# Substitutions in a minibinder against a bacterial BolA-like protein

The surface this binder covers on a bacterial BolA-like protein has two adjoining parts: a helix bearing both hydrophobic and polar side chains, and the edge of a β-strand whose backbone is open to hydrogen bonding. The binder, a helical protein of 94 residues, lays its second helix across both, while its third helix meets the start of the target helix.

Target sequence: MEFQPLVELIQSNIEDAKVQITDLTGTQNHLGLLVVSDVFSGKMLIAQHQIIMDILKEKLKEEIHAVQIKTLTHEQAKSQGINI

Starting binder: SPYEELAEEILRKFKPDYKEIINLATSILHFVEDYDLEELVKNVDVLIRKAMRKREGKIKNLMKKLKKAKSKEDIKRILRELIEKVEELEREAQ

The predicted pose of the binder on its target:
């Protein structure tokens, strides 16, 4: 599975998003997603993750078996030394 | 057929979204050390309630365990059990 189309999908729905995708098992069915955006500010963790799940739902409905989502604001990413 | 269309709509409305619940739980579990206990309890509470809406009988015990949780180790145990039970329900639905 090519990851660039997935990155572009997320960015098209979240203007300021920076996205990093990792194939966790080498099978392309288990993905780690790191998404940095200020859209997450002030939201519960579940609500932040739900935003990403809703975006991915239609395109990858039958192909994703496990997703590990990490969401950060830009300030949080900077404070953790994450530069993506 | 109008009946077939209605039946499909009803099944969609009642079909559990187990994959969504599993992915949300797995994400929290994987990064559990990044969050404090109060935040974890609030978000796991929401997640268990989502699971209960789909198959209440098998998941209800986890809410009792969450109310007694005092550590991140308790949260890890609860999340692992939630994932396992929802995966079991997903297999049974297929």
């Amino acid at each position: 599975m090519e990851f660039q189309p997935l990155v572009e999908l997320i960015q098209s729905n979240i203007e300021d998003a920076k996205v990093q995708i990792t194939d966790l098992t080498g099978t392309q069915n288990h993905l780690g997603l790191l998404v940095v955006s200020d859209v997450f500010s002030g939201k519960m963790l579940i609500a932040q993750h739900q935003i990403i799940m809703d975006i991915l739902k239609e395109k990858l409905k039958e192909e994703i078996h496990a997703v590990q989502i990490k969401t950060l604001t830009h300030e949080q990413a900077k404070s953790q030394g994450i530069n993506i | 057929s109008p009946y077939e269309e209605l039946a499909e709509e009803i099944l969609r409305k009642f079909k559990p979204d187990y994959k969504e619940i599993i992915n949300l739980a797995t994400s929290i579990l994987h990064f559990v050390e990044d969050y404090d206990l109060e935040e974890l309890v609030k978000n796991v509470d929401v997640l268990i309630r989502k699971a209960m809406r789909k198959r209440e009988g098998k998941i209800k015990n986890l809410m009792k365990k969450l109310k007694k949780a005092k550590s991140k180790e308790d949260i890890k145990r609860i999340l692992r059990e939630l994932i396992e039970k929802v995966e079991e329900l997903e297999r049974e639905a297929q």

All structures and outcomes described here are computed, and none is measured. Each trial makes one or more substitutions in the binder and is compared with the parent, the best design up to that point. Substitutions carry forward only when a variant outperforms the parent and takes its place.

## Trial 1: Asn23→Arg

Asn23, in binder helix 2, rests against target Met53 and Val67 and hydrogen-bonds to the Val67 backbone. With arginine here, the design ranks worse. The variant cannot be placed reliably on the target, but a long, charged side chain probably fits poorly between these hydrophobic residues.

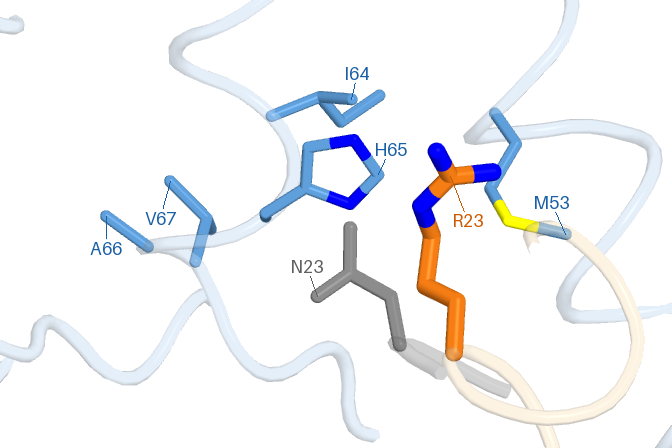
Asn23→Arg near target Met53 and Val67, with the old side chain in gray, the new one in orange and target residues in blue. In every panel, a dashed line is a polar contact in that particular model; the text counts only contacts that most of the models share.

## Trial 2: Asn43→Leu

From binder helix 3, Asn43 touches target Leu45 and Ile46 and hydrogen-bonds to the backbone of both. Leucine underperforms by a wide margin in silico, and the arrangement of the complex becomes uncertain. The first turn of a helix exposes backbone NH groups that an asparagine can cap. Leucine is similar in size but cannot accept those hydrogen bonds, which likely explains the loss.

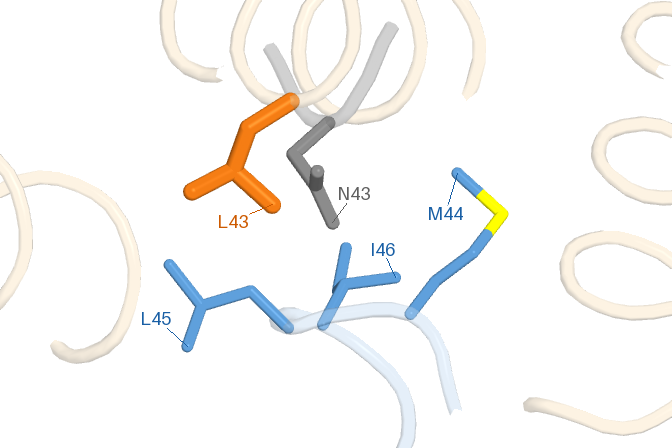
Asn43→Leu beside target Met44, Leu45 and Ile46.

## Trial 3: Leu47→Ala

Leu47, a turn further along binder helix 3, leans on target Ile46. Trimming it to alanine gives a design that ranks worse, with no dependable model of the complex. Presumably a methyl group is too short to cover the isoleucine.

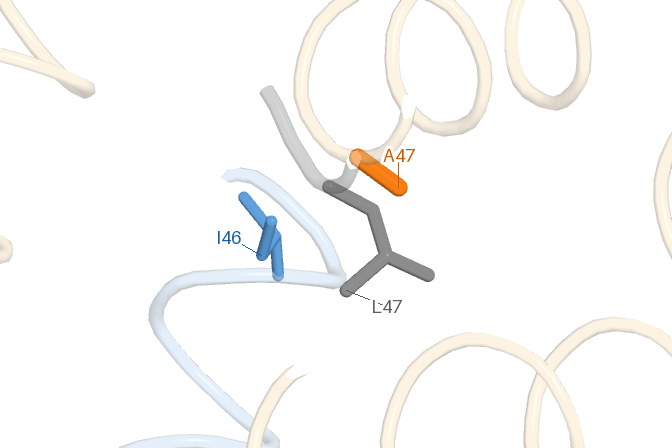
Leu47→Ala opposite target Ile46.

## Trial 4: Ser27→Asp

Ser27, in binder helix 2, lies against target Gln68 and Ile69 and hydrogen-bonds to the backbone of Val67 and Ile69. The aspartate variant underperforms in silico. Its contacts cannot be assigned, though a larger, negative side chain would be expected to crowd the strand edge and sit badly near its carbonyl oxygens.

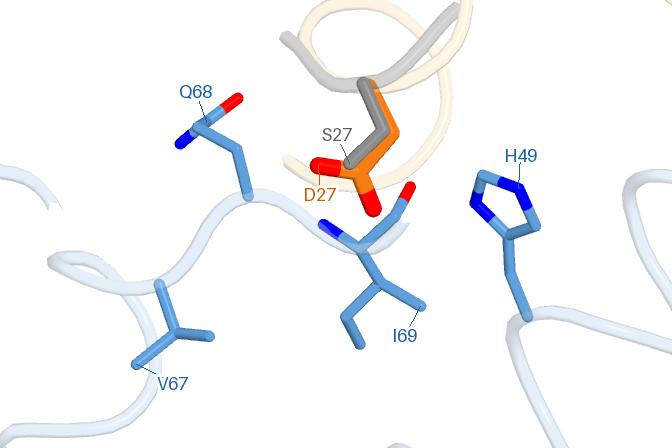
Ser27→Asp near target His49, Val67, Gln68 and Ile69.

## Trial 5: Glu39→Gly

Glu39, in binder helix 3, only grazes target Leu45. Glycine ranks worse and leaves the binder's position in doubt. So slight a contact hardly explains the result; glycine may instead destabilize the helix that presents binder Asn43.

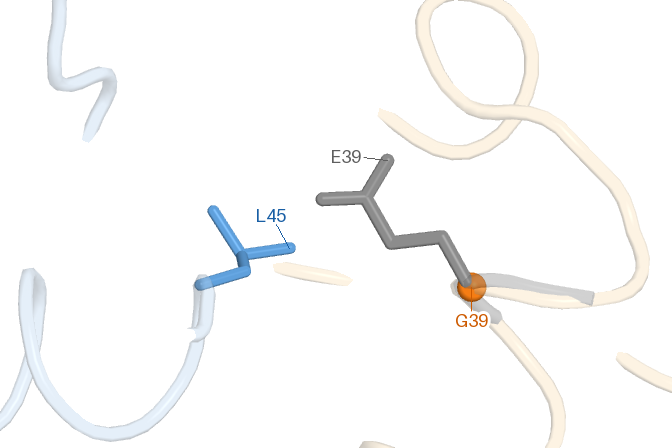
Glu39→Gly next to target Leu45.

## Trial 6: Phe31→Ile

Phe31, late in binder helix 2, covers Ile69 and Lys70 of the target strand. Isoleucine ranks about level with the parent. It keeps the Lys70 contact and exchanges target Ile69 for Leu45, amid small adjustments elsewhere. An aromatic ring appears dispensable in this setting.

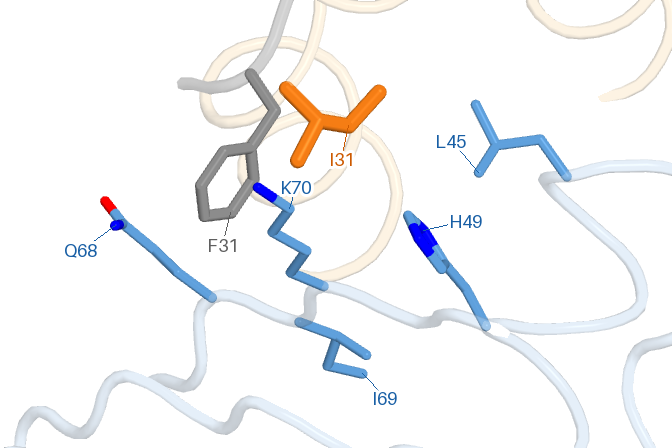
Phe31→Ile among target Leu45, Ile69 and Lys70.

## Trial 7: Phe31→Glu

The same binder ring, lying over target Ile69 and Lys70, now gives way to an acid. The ranking is essentially unchanged. Glu31 lies against Lys70 without a modelled salt bridge. Tolerance of both isoleucine and glutamate suggests a partly exposed position.

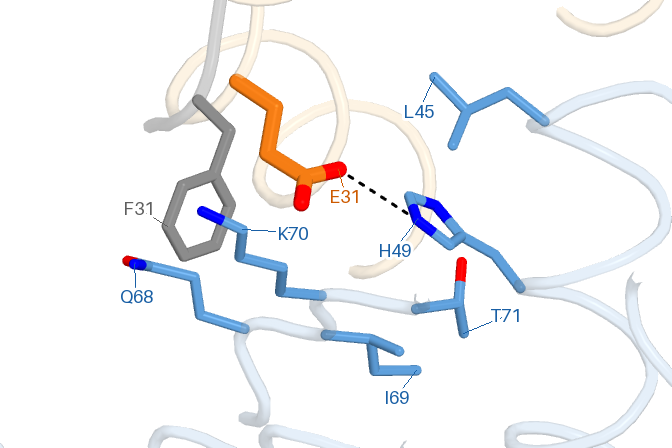
Phe31→Glu alongside target Gln68, Ile69 and Lys70.

## Trial 8: Asn23→Ile

Binder Asn23, which contacts target Met53 and Val67 and bonds to the Val67 backbone, is replaced by a branched hydrocarbon. This variant outperforms the starting design in silico and becomes the parent.

Ile23 gives up the hydrogen bond but nestles among target Met53, Leu60 and Val67. Nearby, binder Leu24 gains contact with target Ile46, and the hydrogen bond to target Gln68 passes from binder His30 to Thr26. Taken with the arginine result, this suggests that compact hydrophobic packing is worth more here than a polar link to the strand.

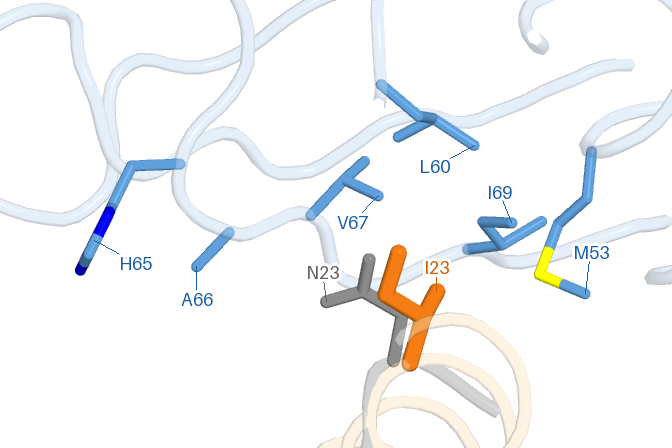
Asn23→Ile among target Met53, Leu60 and Val67.

## Trial 9: Ile10→Met

Ile10, in binder helix 1, makes only glancing contact with target Met44. Methionine neither outperforms nor underperforms in silico. It reaches target Ile46 and Ala47, but these peripheral contacts may only offset the cost of ordering a flexible side chain.

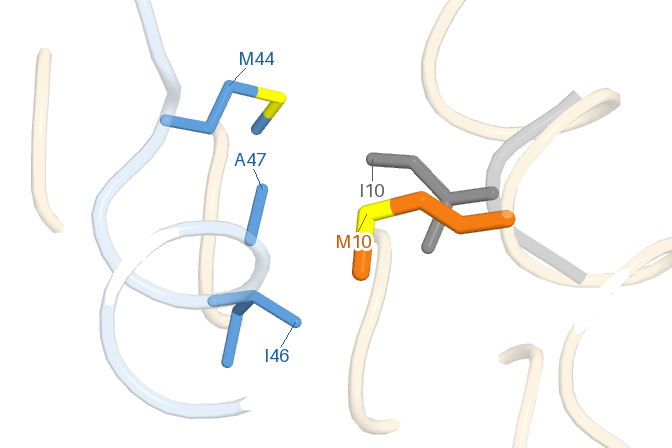
Ile10→Met near target Met44, Ile46 and Ala47.

## Trial 10: Glu20→Tyr

Glu20, in binder helix 2, touches target Met53 and sits close to another negative charge, target Asp54. Tyrosine leaves the ranking much as it was. Its ring lies against target Gln50 and Met53, and it hydrogen-bonds to the Met53 backbone. The contacts look more favorable and do not explain the lack of gain.

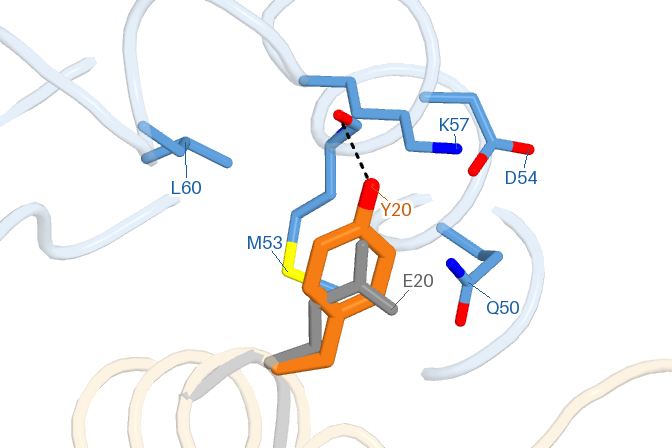
Glu20→Tyr facing target Gln50, Met53 and Asp54.

## Trial 11: Tyr35→Leu

Tyr35, in the loop between binder helices 2 and 3, rests on target Leu45. The leucine variant ranks worse. Leu35 scarcely reaches Leu45, binder Phe31 picks up target Leu45 and His49, and target Gln68 loses contacts with binder Thr26, Ser27 and Phe31. The tyrosine may both cover Leu45 and help keep its neighbors seated on the strand.

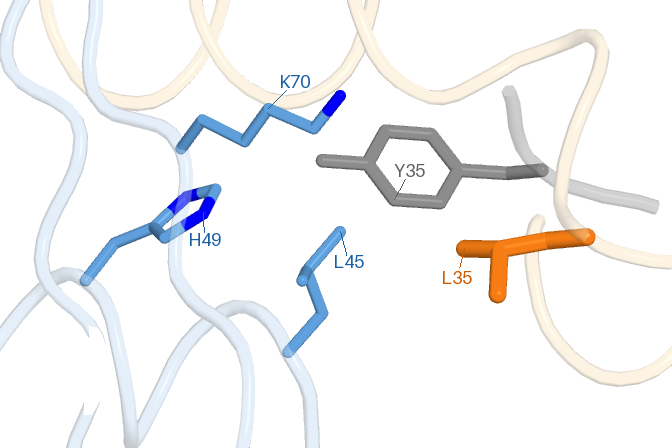
Tyr35→Leu near target Leu45, His49 and Lys70.

## Trial 12: Glu20→Gln/Thr26→Leu

Both positions lie in binder helix 2, where Glu20 meets target Met53 and Thr26 touches and hydrogen-bonds to target Gln68. Together the substitutions rank far worse, and no trustworthy complex emerges. Leucine cannot replace the threonine hydroxyl and may crowd the strand. The earlier tolerance of tyrosine at position 20 also points toward Leu26, but the two effects are not separated.

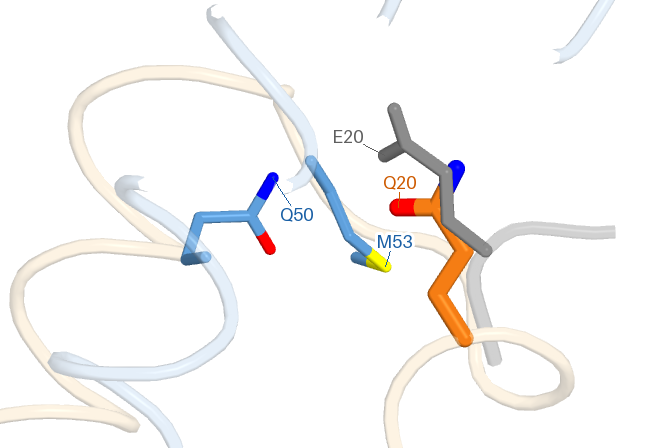
Glu20→Gln near target Gln50 and Met53, with the variant superimposed on the parent's pose.

## Trial 13: Ile10→Leu/Tyr35→Ile

In the parent, Ile10 brushes target Met44 and Tyr35 covers target Leu45. The pair underperforms in silico. Leu10 has no lasting contact with the target, while Ile35 still touches Leu45. The salt bridge from binder Asp34 to target Lys70 disappears, as does the contact of binder Ser27 with target Gln68. Neither substitution is isolated, but as in trial 11, removing the tyrosine accompanies a disturbance along the strand.

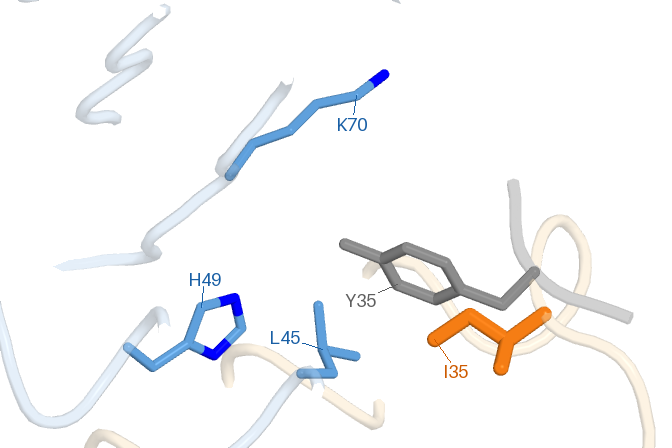
Tyr35→Ile with target Leu45, His49 and Lys70.

## Trial 14: Ile28→Phe/Arg55→Asp

Ile28, in binder helix 2, only just reaches target Ile46, and Arg55 lies in a binder loop with no persistent target contact. The variant ranks far better, and both substitutions join Ile23 in the new parent.

Phe28 spreads across target Leu45, Ile46 and His49, and binder Val46 gains contact with Ile46, although binder Thr26 loses its bond to target Gln68. Asp55 does not engage the target. A broad ring filling space against the target helix is a plausible explanation, but the charge reversal in the loop could also contribute.

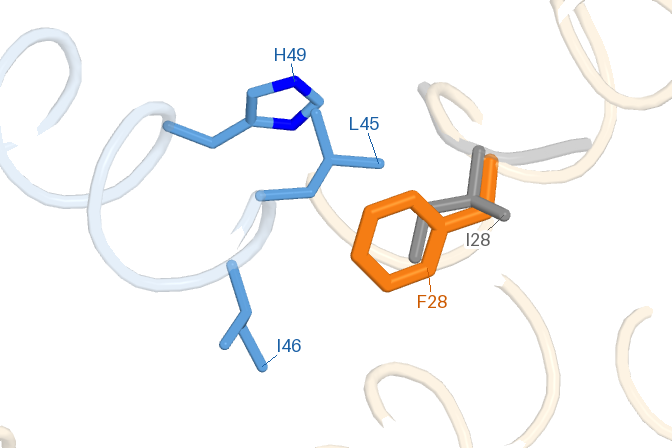
Ile28→Phe against target Leu45, Ile46 and His49.

## Trial 15: Ser27→Lys

In this parent, Ser27 sits against target Gln68 and Ile69 and bonds to the Ile69 backbone. Lysine underperforms severely in silico, leaving no well-defined binding geometry. Since side chains of either charge fare poorly, the likely need is for a small residue whose hydroxyl can approach the strand.

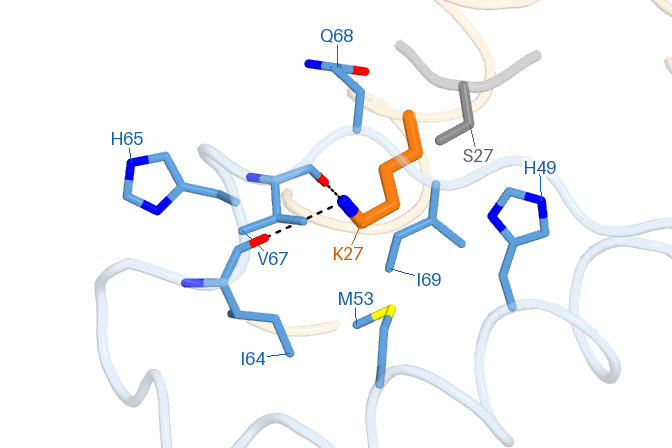
Ser27→Lys near target His49, Met53 and the strand from Val67 to Ile69.

## Trial 16: Lys19→Val

Lys19 extends from early in binder helix 2 to hydrogen-bond with the backbone of target Leu60 and Ile64. The design ranks worse with valine. Val19 touches Ile64 but makes neither bond, and binder Ile23 loses contact with target Ile69. Lysine's reach and amino group probably tether this end of the helix.

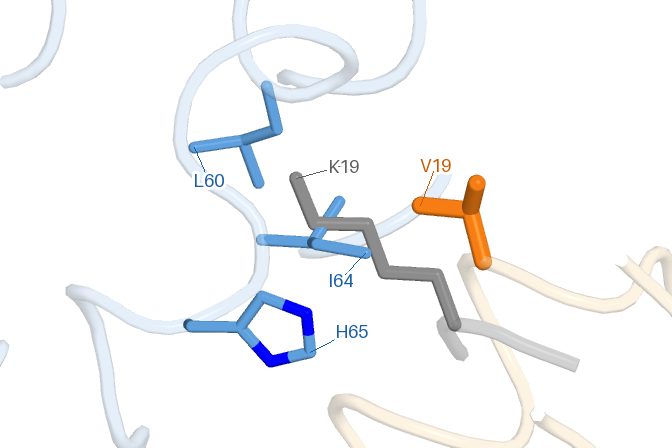
Lys19→Val beside target Leu60, Ile64 and His65.

## Trial 17: Phe14→Gln/Phe28→Met

Phe14, in binder helix 1, has no regular partner on the target, whereas Phe28 spans target Leu45, Ile46 and His49. The variant ranks on a par with the parent, which is retained. Gln14 stays out of the interface, and Met28 contacts only Leu45. The reduced contact does not account for the even result, which suggests that position 28 need not be aromatic, at least alongside Gln14.

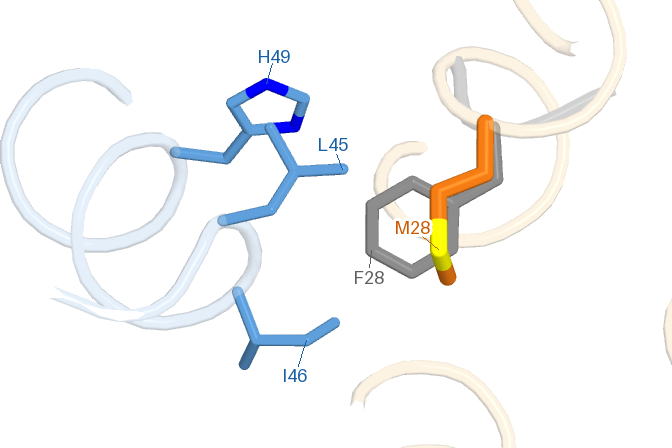
Phe28→Met facing target Leu45, Ile46 and His49.

## Trial 18: Leu24→Asp

Leu24, in binder helix 2, lies against target Ile46, His49 and Met53. Aspartate ranks better and is carried forward. Asp24 keeps the Ile46 contact, gives up Met53 and forms a hydrogen bond to His49, while binder Asn43 loses its packing against Ile46. Giving the histidine a polar partner appears to outweigh the lost hydrophobic contact.

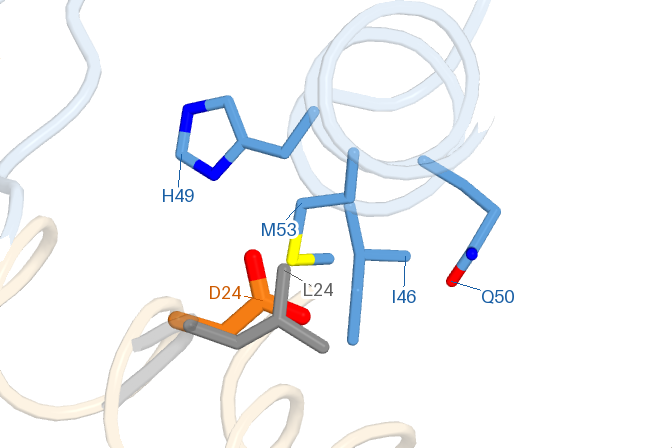
Leu24→Asp among target Ile46, His49, Gln50 and Met53.

## Trial 19: Phe31→Gln/Glu39→Lys

Binder Phe31 now lies along target Gln68, Ile69 and Lys70, and binder Glu39 rests against target Leu45. This combination ranks far worse. The binder shifts on the target, with Gln31 bonding to the Ile69 backbone and touching Lys70, and Lys39 still meeting Leu45. Binder Asp24, Ser27 and Val46 lose their packing against target Ile46, Gln68 and Met44, respectively.

Position 31 accepts other residues in the starting design, and position 39 fares poorly with glycine, which casts some suspicion on Lys39. The parent has changed since those trials, however, so either substitution or both could be responsible.

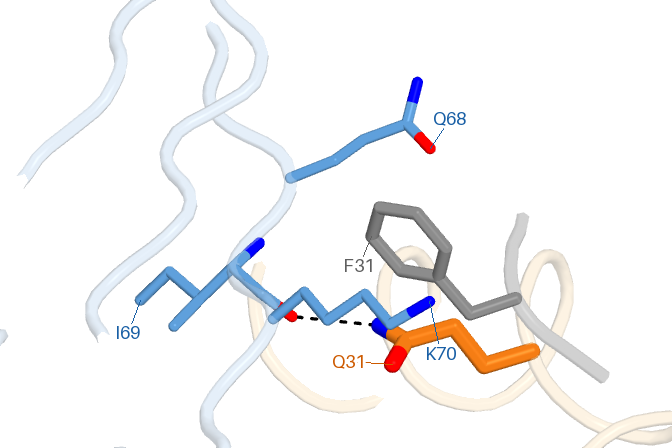
Phe31→Gln along target Gln68, Ile69 and Lys70.

## The final design and what the target favors

The best design is the trial 18 variant, which carries Asn23→Ile/Leu24→Asp/Ile28→Phe/Arg55→Asp. It ranks far better than the starting binder, and its interface is predicted with confidence.

Final binder: SPYEELAEEILRKFKPDYKEIIIDATSFLHFVEDYDLEELVKNVDVLIRKAMRKDEGKIKNLMKKLKKAKSKEDIKRILRELIEKVEELEREAQ

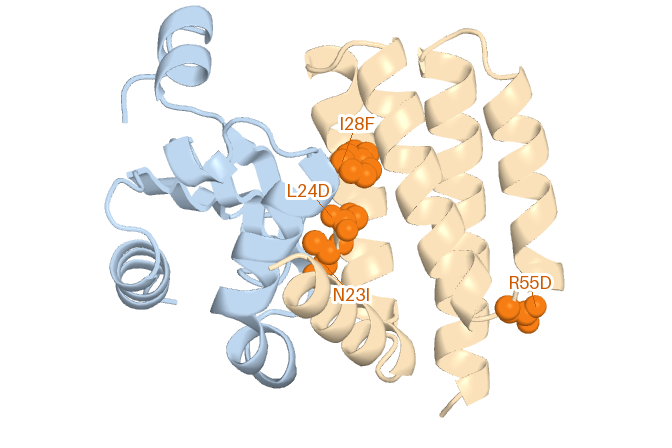
The final complex, with the target in pale blue, the binder in pale orange and side chains that differ from the start as orange spheres.

Along binder helix 2, the predictions favor a compact hydrophobic residue at position 23, among target Met53, Leu60, Val67 and Ile69, and an aspartate at 24 to partner target His49. At binder position 28, phenylalanine and methionine both appear suitable beside target Leu45, although each is tested only with a second substitution.

They also favor keeping the binder's polar links to the target backbone: Lys19 to Leu60 and Ile64, the small Ser27 to the strand edge, and Asn43 to the start of the helix. Around that last link, binder Tyr35 and Leu47 are best left covering target Leu45 and Ile46. Binder positions 10, 20 and 31 tolerate the single substitutions tried, without gain.

The predictions argue against arginine at binder position 23, larger charged residues at 27, hydrophobic replacements at 19 or 43, smaller side chains at 35 or 47, and glycine at 39. The pairs Glu20→Gln/Thr26→Leu and Phe31→Gln/Glu39→Lys are also best avoided. Overall, the favored binder covers the target's hydrophobic side chains while supplying hydrogen-bond partners for its exposed backbone and His49.